# Shaping a nanobody interface against a VapC toxin

The target is a type II toxin-antitoxin system VapC family toxin from Sphingomonas sp.

Target sequence: MSLLVVDASVVGPLVFEDERSTLTPAIEALIASQDCSTAAHWPLEVANLILMGVRRGRALVADAQQAFELLDGLGLALDTETGTRAWSASYQLASKHRLTLYDAAYLELAKRSSAGLLSLDKRLVEAALSEGVAVPVLP

Starting nanobody, numbered sequentially along the chain: EVQLVESGGGLVQTGGSLRLSCTASGSISRFYFMGWYRQVPGTQYELVAGIFSDGSKLYEDSVKGRFTISRDNAKNTLYLQMNSLKPEDTGMYYCAGYDSDILEFSWGQGTQVTVSS

Predicted starting complex, target first:
């Protein structure tokens, strides 16, 4: 049973040296303490985040392979309905809140699963609160 | 548990004003986010206005410039000043507070706002 949907934005503090802070252990502890899920596109979004960060000269805490091992170890359950919701509820949420479809899919999953949403993206957090979706607050 | 009680609703003519109040049974400083949500008959509820613990605010596009949200932590009260009211503003208005420590929303029972043409 998923209590928390995790988007791609939380990955930066886990994998990039310039984003490490007191936020990093708080994210790790929160994810470890709850059943977590994410949308089906999360692995692609995360891989792209790392790829583009490295291209722009950002230092990883370790290397890409170790980053992927860390992220795999978070134990996020991948949603199986992300694609089937794309042209309905996710599209409606994206239009309503002026989100990308990819961000809206995380919100749609949280609503469908009666889960909270963990995200560092201010617009997605605002949309979640507008929809009555719980959002953890990090230090 | 914190209980929320709304007041200030009523019948008002188009162009008129109302001020909604939401009084909490305990400290509202515990709420990371508080908001006013409305349900128009035959629709889902939606956020009208919200305010974060740091004072930043959200407004639905249709109410920007007409509605103002504020909170007074000392009085444990959330306010919504509604000016230039329109018939489409008619609905049941709910106060809600979100406690991020326990990941729960607290909801009031609602107050009716009716805007006549």
């Amino acid at each position: 049973m998923s209590l928390l949907v995790v988007d791609a934005s939380v990955v930066g503090p886990l994998v990039f040296e310039d984003e490490r802070s007191t936020l990093t252990p708080a994210i790790e502890a929160l994810i470890a303490s709850q059943d977590c899920s994410t949308a089906a596109h999360w692995p692609l979004e995360v891989a792209n985040l790392i790829l583009m960060g490295v291209r722009r000269g950002r230092a990883l805490v370790a290397d890409a392979q170790q980053a992927f091992e860390l992220l795999d170890g978070l134990g996020l359950a991948l949603d199986t309905e992300t694609g089937t919701r794309a042209w309905s509820a996710s599209y409606q949420l994206a239009s309503k809140h002026r989100l990308t479809l990819y961000d809206a899919a995380y919100l749609e999953l949280a609503k469908r699963s009666s889960a909270g949403l963990l995200s560092l993206d201010k617009r997605l957090v605002e949309a979640a609160l507008s929809e009555g979706v719980a959002v953890p607050v990090l230090p | 548990e914190v209980q929320l009680v709304e007041s200030g609703g009523g019948l008002v003519q188009t162009g008129g004003s109302l001020r909604l109040s939401c009084t909490a049974s305990g400290s509202i400083s515990r709420f990371y986010f508080m908001g006013w949500y409305r349900q128009v008959p035959g629709t889902q509820y939606e956020l009208v206005a919200g305010i974060f613990s740091d004072g930043s605010k959200l407004y639905e596009d249709s109410v920007k410039g007409r509605f103002t949200i504020s909170r007074d932590n000392a009085k444990n009260t959330l306010y919504l000043q509604m000016n230039s009211l329109k018939p489409e503003d008619t609905g049941m208005y709910y106060c809600a507070g979100y406690d991020s420590d326990i990941l729960e929303f607290s909801w009031g029972q609602g107050t009716q706002v009716t805007v006549s043409s």

All structures and binding effects here are computed predictions, and experiments might show something different.

## 1. F33I, Y98L, S100F

The first candidate combines F33I in CDR1 with Y98L and S100F in CDR3, and is expected to reduce affinity. In the starting nanobody, Phe33 and Tyr98 rest against target Leu129, while Ser100 meets target Val137. Tyr98 also lies along target Ala134 and Val135, hydrogen-bonding to the latter's backbone. Leucine's side chain cannot make that bond, which may contribute, but the candidate has no reliable pose to inspect.

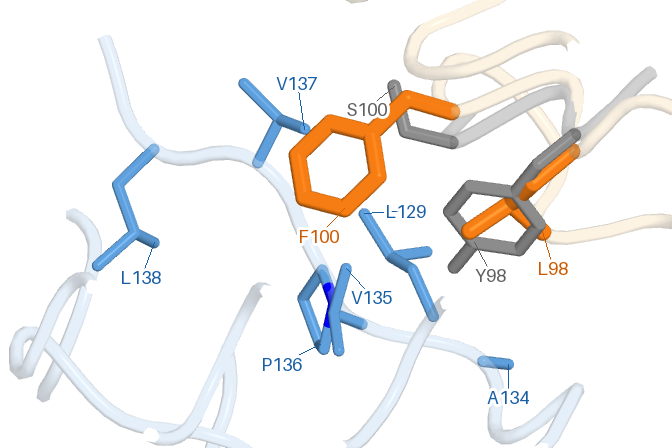
Y98L and S100F are overlaid on the earlier pose near target Leu129, Val135 and Val137, with old side chains gray, new ones orange and target residues blue. Only one of the repeated predictions is pictured each time, with dashes for its possible hydrogen bonds; the discussion ignores those that don't recur across predictions.

## 2. F33V, L58K, Y98M

Made together in the starting design, F33V, L58K and Y98M are disfavored by the calculation. They remove aromatic rings from around target Leu129 and replace Leu58 of CDR2, which touches target Glu126. Lysine could in principle pair with that glutamate, but the binding geometry is too uncertain to tell. The starting design remains the parent sequence.

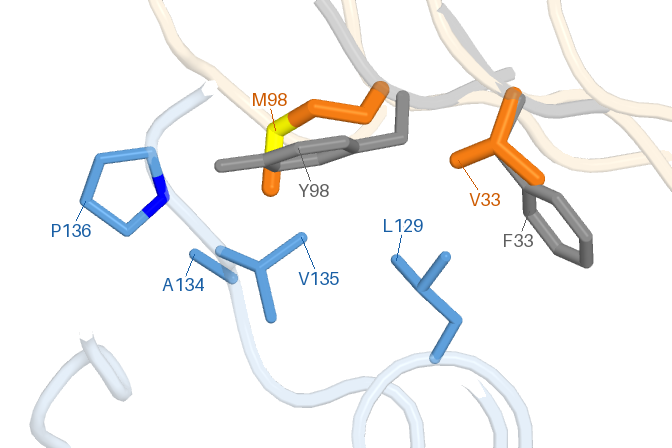
Y98M and F33V are laid onto the earlier pose beside target Leu129, Ala134 and Val135.

## 3. S53N, S56R, S100N

S53N and S56R in CDR2, joined by S100N in CDR3, are predicted to boost binding greatly. Binder Asn100 keeps serine's contact with target Val137 and adds a hydrogen bond to its backbone. Binder Arg56 forms a salt bridge with target Glu126, though close to the like charge of target Lys122, where serine had no stable partner.

Binder position 53 makes no lasting contact before or after, and elsewhere binder Phe105 now reaches target Leu129. This candidate alone cannot assign the credit. All three substitutions enter the parent sequence.

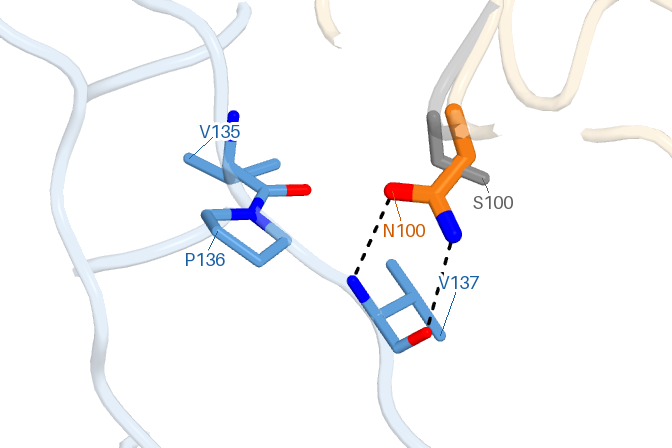
S100N is shown with target Val135, Pro136 and Val137.

## 4. N100S

With the reversion N100S, the modelled interaction gets weaker. Serine still touches target Val137, but the backbone hydrogen bond disappears, as does the contact between binder Phe105 and target Leu129. Asparagine's longer amide side chain probably reaches a backbone group that the short hydroxyl cannot. Asn100 stays.

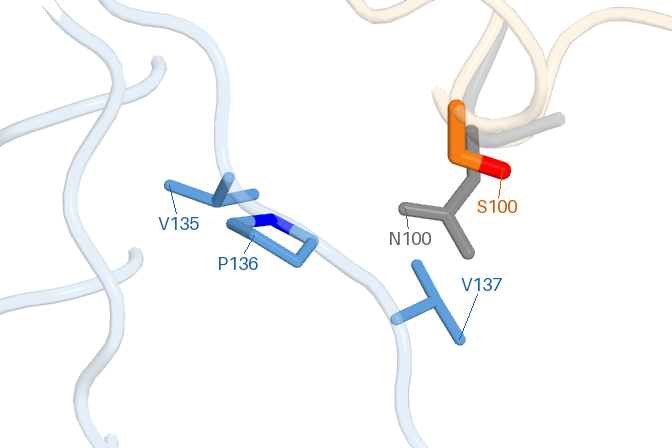
N100S appears beside target Val135, Pro136 and Val137.

## 5. R56S

The reversion R56S is expected to enhance affinity. Serine gives up the salt bridge to target Glu126 and finds no steady partner, but it also removes a positive charge from beside target Lys122. Elsewhere, binder Tyr37 gains a contact with target Ser130.

A salt bridge has to be judged with its surroundings: here, repulsion and the cost of immobilizing a long side chain may outweigh the attraction. The parent sequence now differs from the start only by S53N and S100N.

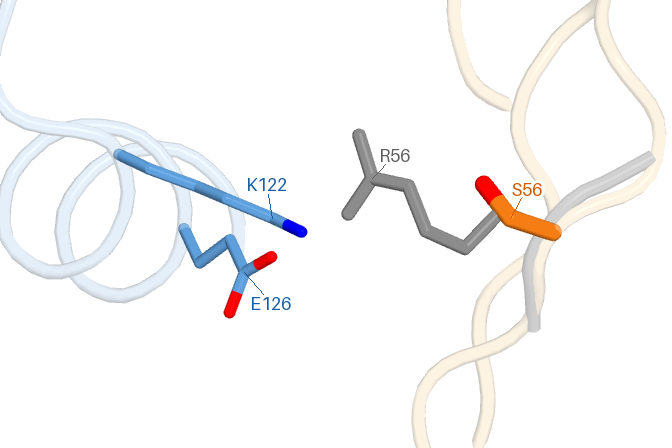
R56S is drawn with target Lys122 and Glu126.

## 6. N100W

For N100W, the predicted effect is strongly negative. In the parent sequence, Asn100 sits against target Pro136 and Val137 and hydrogen-bonds to the Val137 backbone. With tryptophan, the nanobody cannot be placed with confidence. The bulky indole probably cannot reproduce the compact amide's fit along this loop.

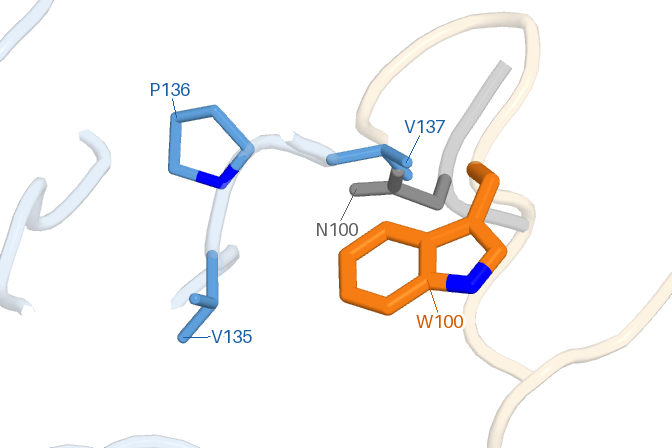
N100W is shown near target Val135, Pro136 and Val137.

## 7. Y98W

Y98W is predicted to diminish binding sharply. Binder Tyr98 covers target Leu129, Ala134 and Val135 while bonding to the Val135 backbone. Tryptophan is also aromatic, but it is wider and carries its hydrogen-bond donor in a different place. That mismatch is a plausible cause, although no dependable pose emerges to confirm it.

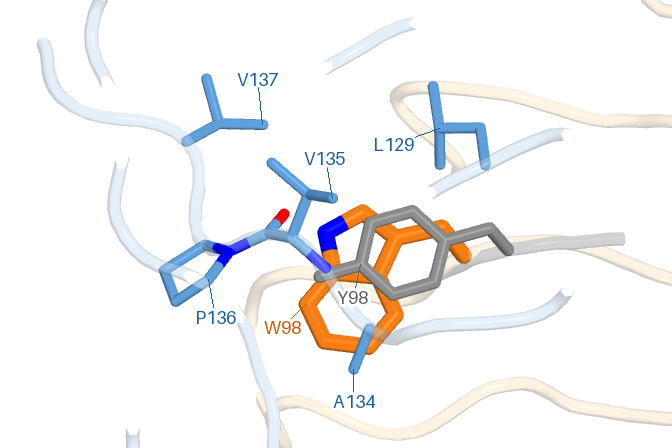
Y98W appears with target Leu129 and Ala134 through Val137.

## 8. N100V

The calculation heavily disfavors N100V. Valine is close to asparagine in size, but it branches next to the backbone and lacks a polar group to bond with target Val137. The candidate's contacts remain unresolved. Since smaller, larger and similarly sized replacements all fare worse, binder position 100 seems to depend on the amide's chemistry as well as its size.

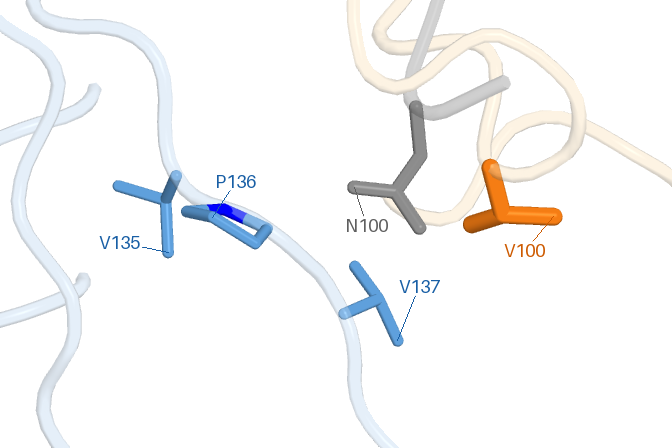
N100V is displayed alongside target Val135, Pro136 and Val137.

## 9. Y98Q, L103S, F105Y

When Y98Q, L103S and F105Y are combined in CDR3, the modelled interaction gets much weaker. In the parent sequence, Leu103 leans on target Pro136, and Phe105 lies against target Leu129, Gly132 and Val133. Each substitution brings more polarity to a largely nonpolar surface, which may make burial less rewarding. No convincing complex forms in the prediction, and the individual effects cannot be separated.

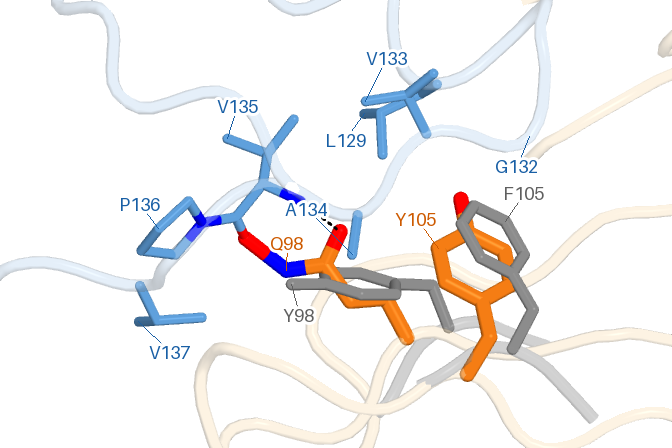
Y98Q and F105Y are shown with target Leu129 and Gly132 through Val137.

## 10. L103V

L103V alone is expected to reduce affinity greatly. Binder Leu103 contacts the ring of target Pro136, whereas the valine candidate has no well-defined placement. Valine is still hydrophobic, but it is a carbon shorter and branches earlier, so it may fall short of the proline. A chemically conservative substitution can still change the fit considerably.

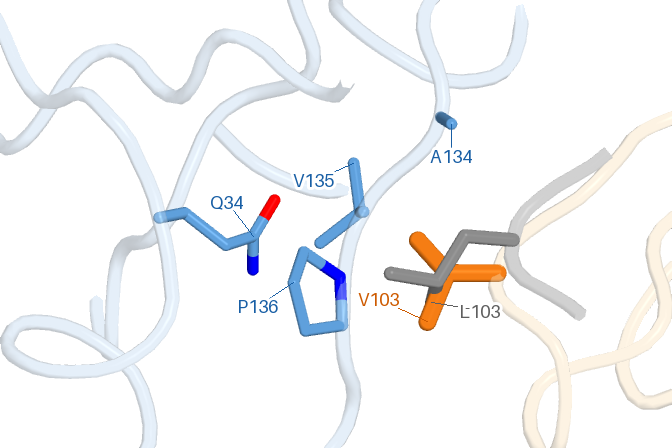
L103V is drawn near target Gln34, Ala134, Val135 and Pro136.

## 11. Y32K, Y98F, L103I

The predicted effect of Y32K, Y98F and L103I together is strongly negative. Binder Tyr32 in CDR1 normally rests on target Val137, and lysine replaces its ring with a flexible, charged chain. Binder Phe98 lacks the hydroxyl that presumably bonds to target Val135, and Ile103 changes the shape offered to target Pro136. With the pose uncertain and three substitutions present, the hydroxyl's own worth stays unknown.

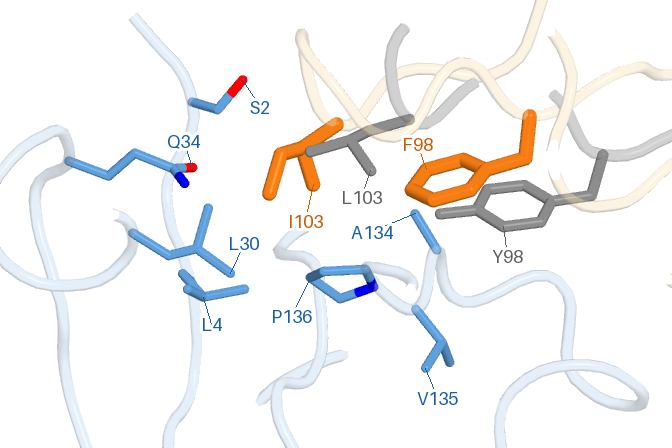
Y98F and L103I appear with target residues including Gln34, Ala134, Val135 and Pro136.

## 12. Y32S, F52L, Y98R

A candidate carrying Y32S, F52L and Y98R is predicted to diminish binding severely. It removes the binder ring beside target Val137, along with those of binder Phe52 in CDR2 and Tyr98, both of which meet target Leu129. Lost aromatic surface and a new charge near a nonpolar patch could both matter, though the new contacts cannot be established.

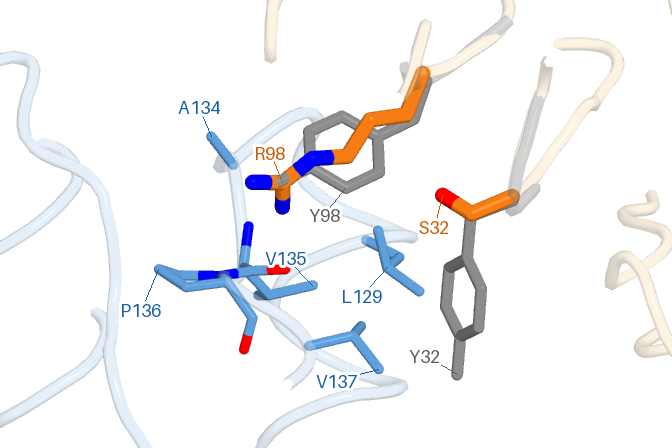
Y98R and Y32S are superimposed on the earlier pose near target Leu129, Val135 and Val137.

## 13. F33I, L58E, Y98E

F33I, L58E and Y98E make the modelled interaction far weaker. No trustworthy pose results, but in the parent geometry binder Glu58 would face target Glu126, inviting repulsion. Binder Glu98 would bring a charge to target Leu129 and Val135, while Ile33 would offer Leu129 less surface than phenylalanine does. Any of these could contribute.

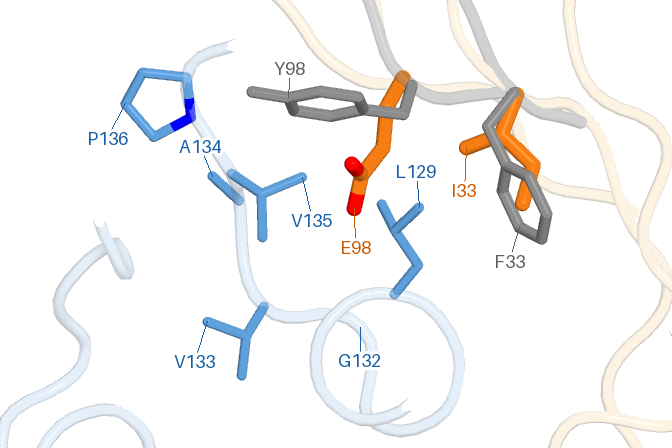
Y98E and F33I are overlaid on the earlier pose with target Leu129 and Gly132 through Pro136.

## 14. F105W

The single substitution F105W is strongly disfavored by the calculation. Binder Phe105 fits against target Leu129, Gly132 and Val133, where a helix gives way to a loop. Contact with glycine means a close approach to the backbone, which may leave little room for an indole. Crowding remains an inference, since the candidate's position on the target is unclear.

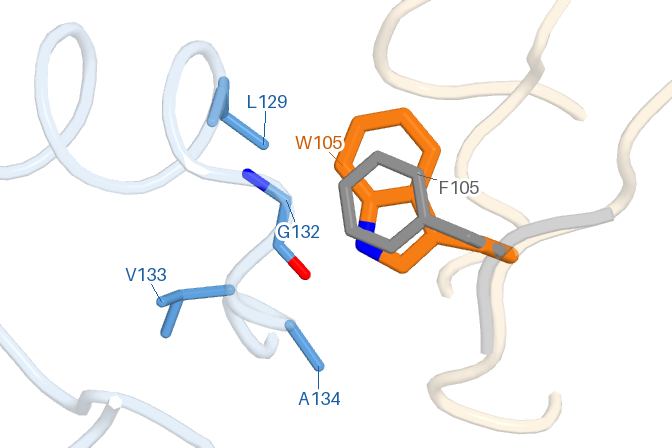
F105W is shown beside target Leu129, Gly132, Val133 and Ala134.

## 15. Y32G, F33H

Pairing Y32G with F33H in CDR1 is expected to reduce affinity by a wide margin. Glycine deletes the side chain that meets target Val137 and may loosen the binder loop, while histidine offers target Leu129 a smaller, more polar ring. The pose becomes unreliable even with CDR3 intact, suggesting that at least one of these CDR1 aromatics matters.

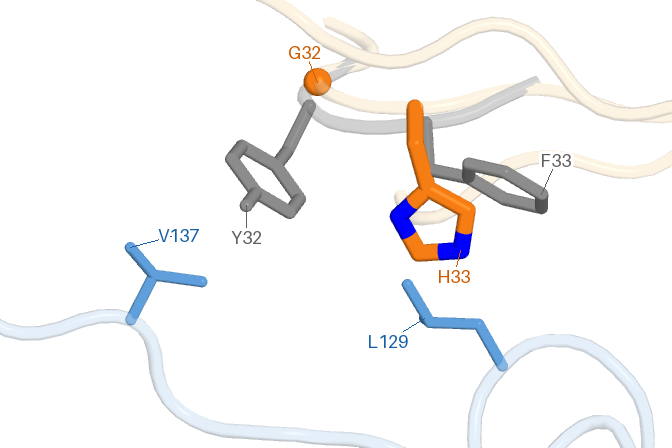
F33H and Y32G are laid onto the earlier pose next to target Leu129 and Val137.

## 16. F33Y, L103V

With F33Y and L103V, the predicted effect is large and negative. The first adds a hydroxyl to the binder ring facing target Leu129, and the second shortens the side chain facing target Pro136. Their new contacts are undetermined. Because L103V is already strongly disfavored alone, this candidate says little about tyrosine at position 33.

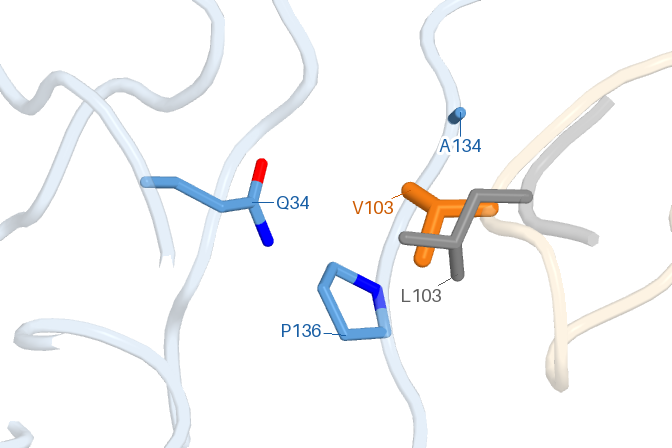
L103V appears with target Gln34, Ala134 and Pro136.

## 17. K57T, D101S

K57T in CDR2 and D101S in CDR3 are together predicted to boost binding. Neither binder position touches the target consistently before or after, so direct contacts do not explain the gain. Replacing charged residues with small polar ones might help the loops position neighboring Leu58 and Asn100, but that is conjecture. Both substitutions are kept.

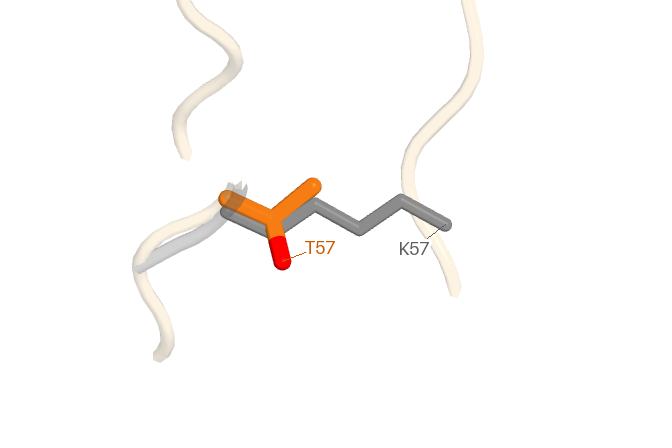
K57T is shown with no target residue near enough to draw.

## What this target wants from a binder

The best design carries S53N, K57T, S100N and D101S, and is strongly favored over the start by the calculation, with a confidently predicted interface.

Final sequence: EVQLVESGGGLVQTGGSLRLSCTASGSISRFYFMGWYRQVPGTQYELVAGIFNDGSTLYEDSVKGRFTISRDNAKNTLYLQMNSLKPEDTGMYYCAGYDNSILEFSWGQGTQVTVSS

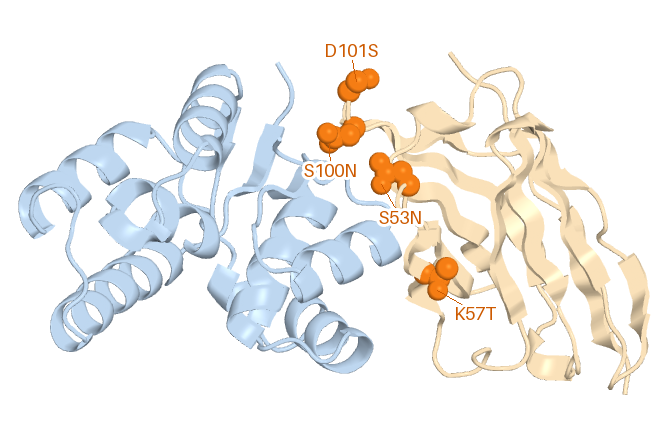
The whole final complex shows the target in pale blue and the binder in pale orange, with side chains that differ from the start as orange spheres.

The predictions favor an aromatic cluster around target Leu129, supplied by binder Phe33, Phe52, Tyr98 and Phe105. Along the same helix, framework Tyr37 hydrogen-bonds to the Leu129 backbone and joins framework Leu47 against target Ser130, although neither framework position is varied here. Binder Leu58 rests on target Glu126.

Along the target loop from Gly132 to Val137, the predictions favor close nonpolar fit combined with backbone hydrogen bonds. Binder Tyr98 bonds to target Val135, and binder Asn100 to target Val137. Binder Leu103 covers target Pro136, and binder Tyr32 flanks Val137. Single substitutions give the clearest support for tyrosine at 98, asparagine at 100, leucine at 103 and phenylalanine at 105. The evidence for positions 32, 33, 52 and 58 comes only from combinations.

On the binder, the predictions argue against tryptophan at 98, 100 or 105, serine or valine at 100, and valine at 103. They also disfavor combinations that strip away aromatic rings or make the nonpolar contacts polar. At the periphery, they prefer small neutral side chains: serine over arginine at 56, and Thr57 with Ser101 as a pair.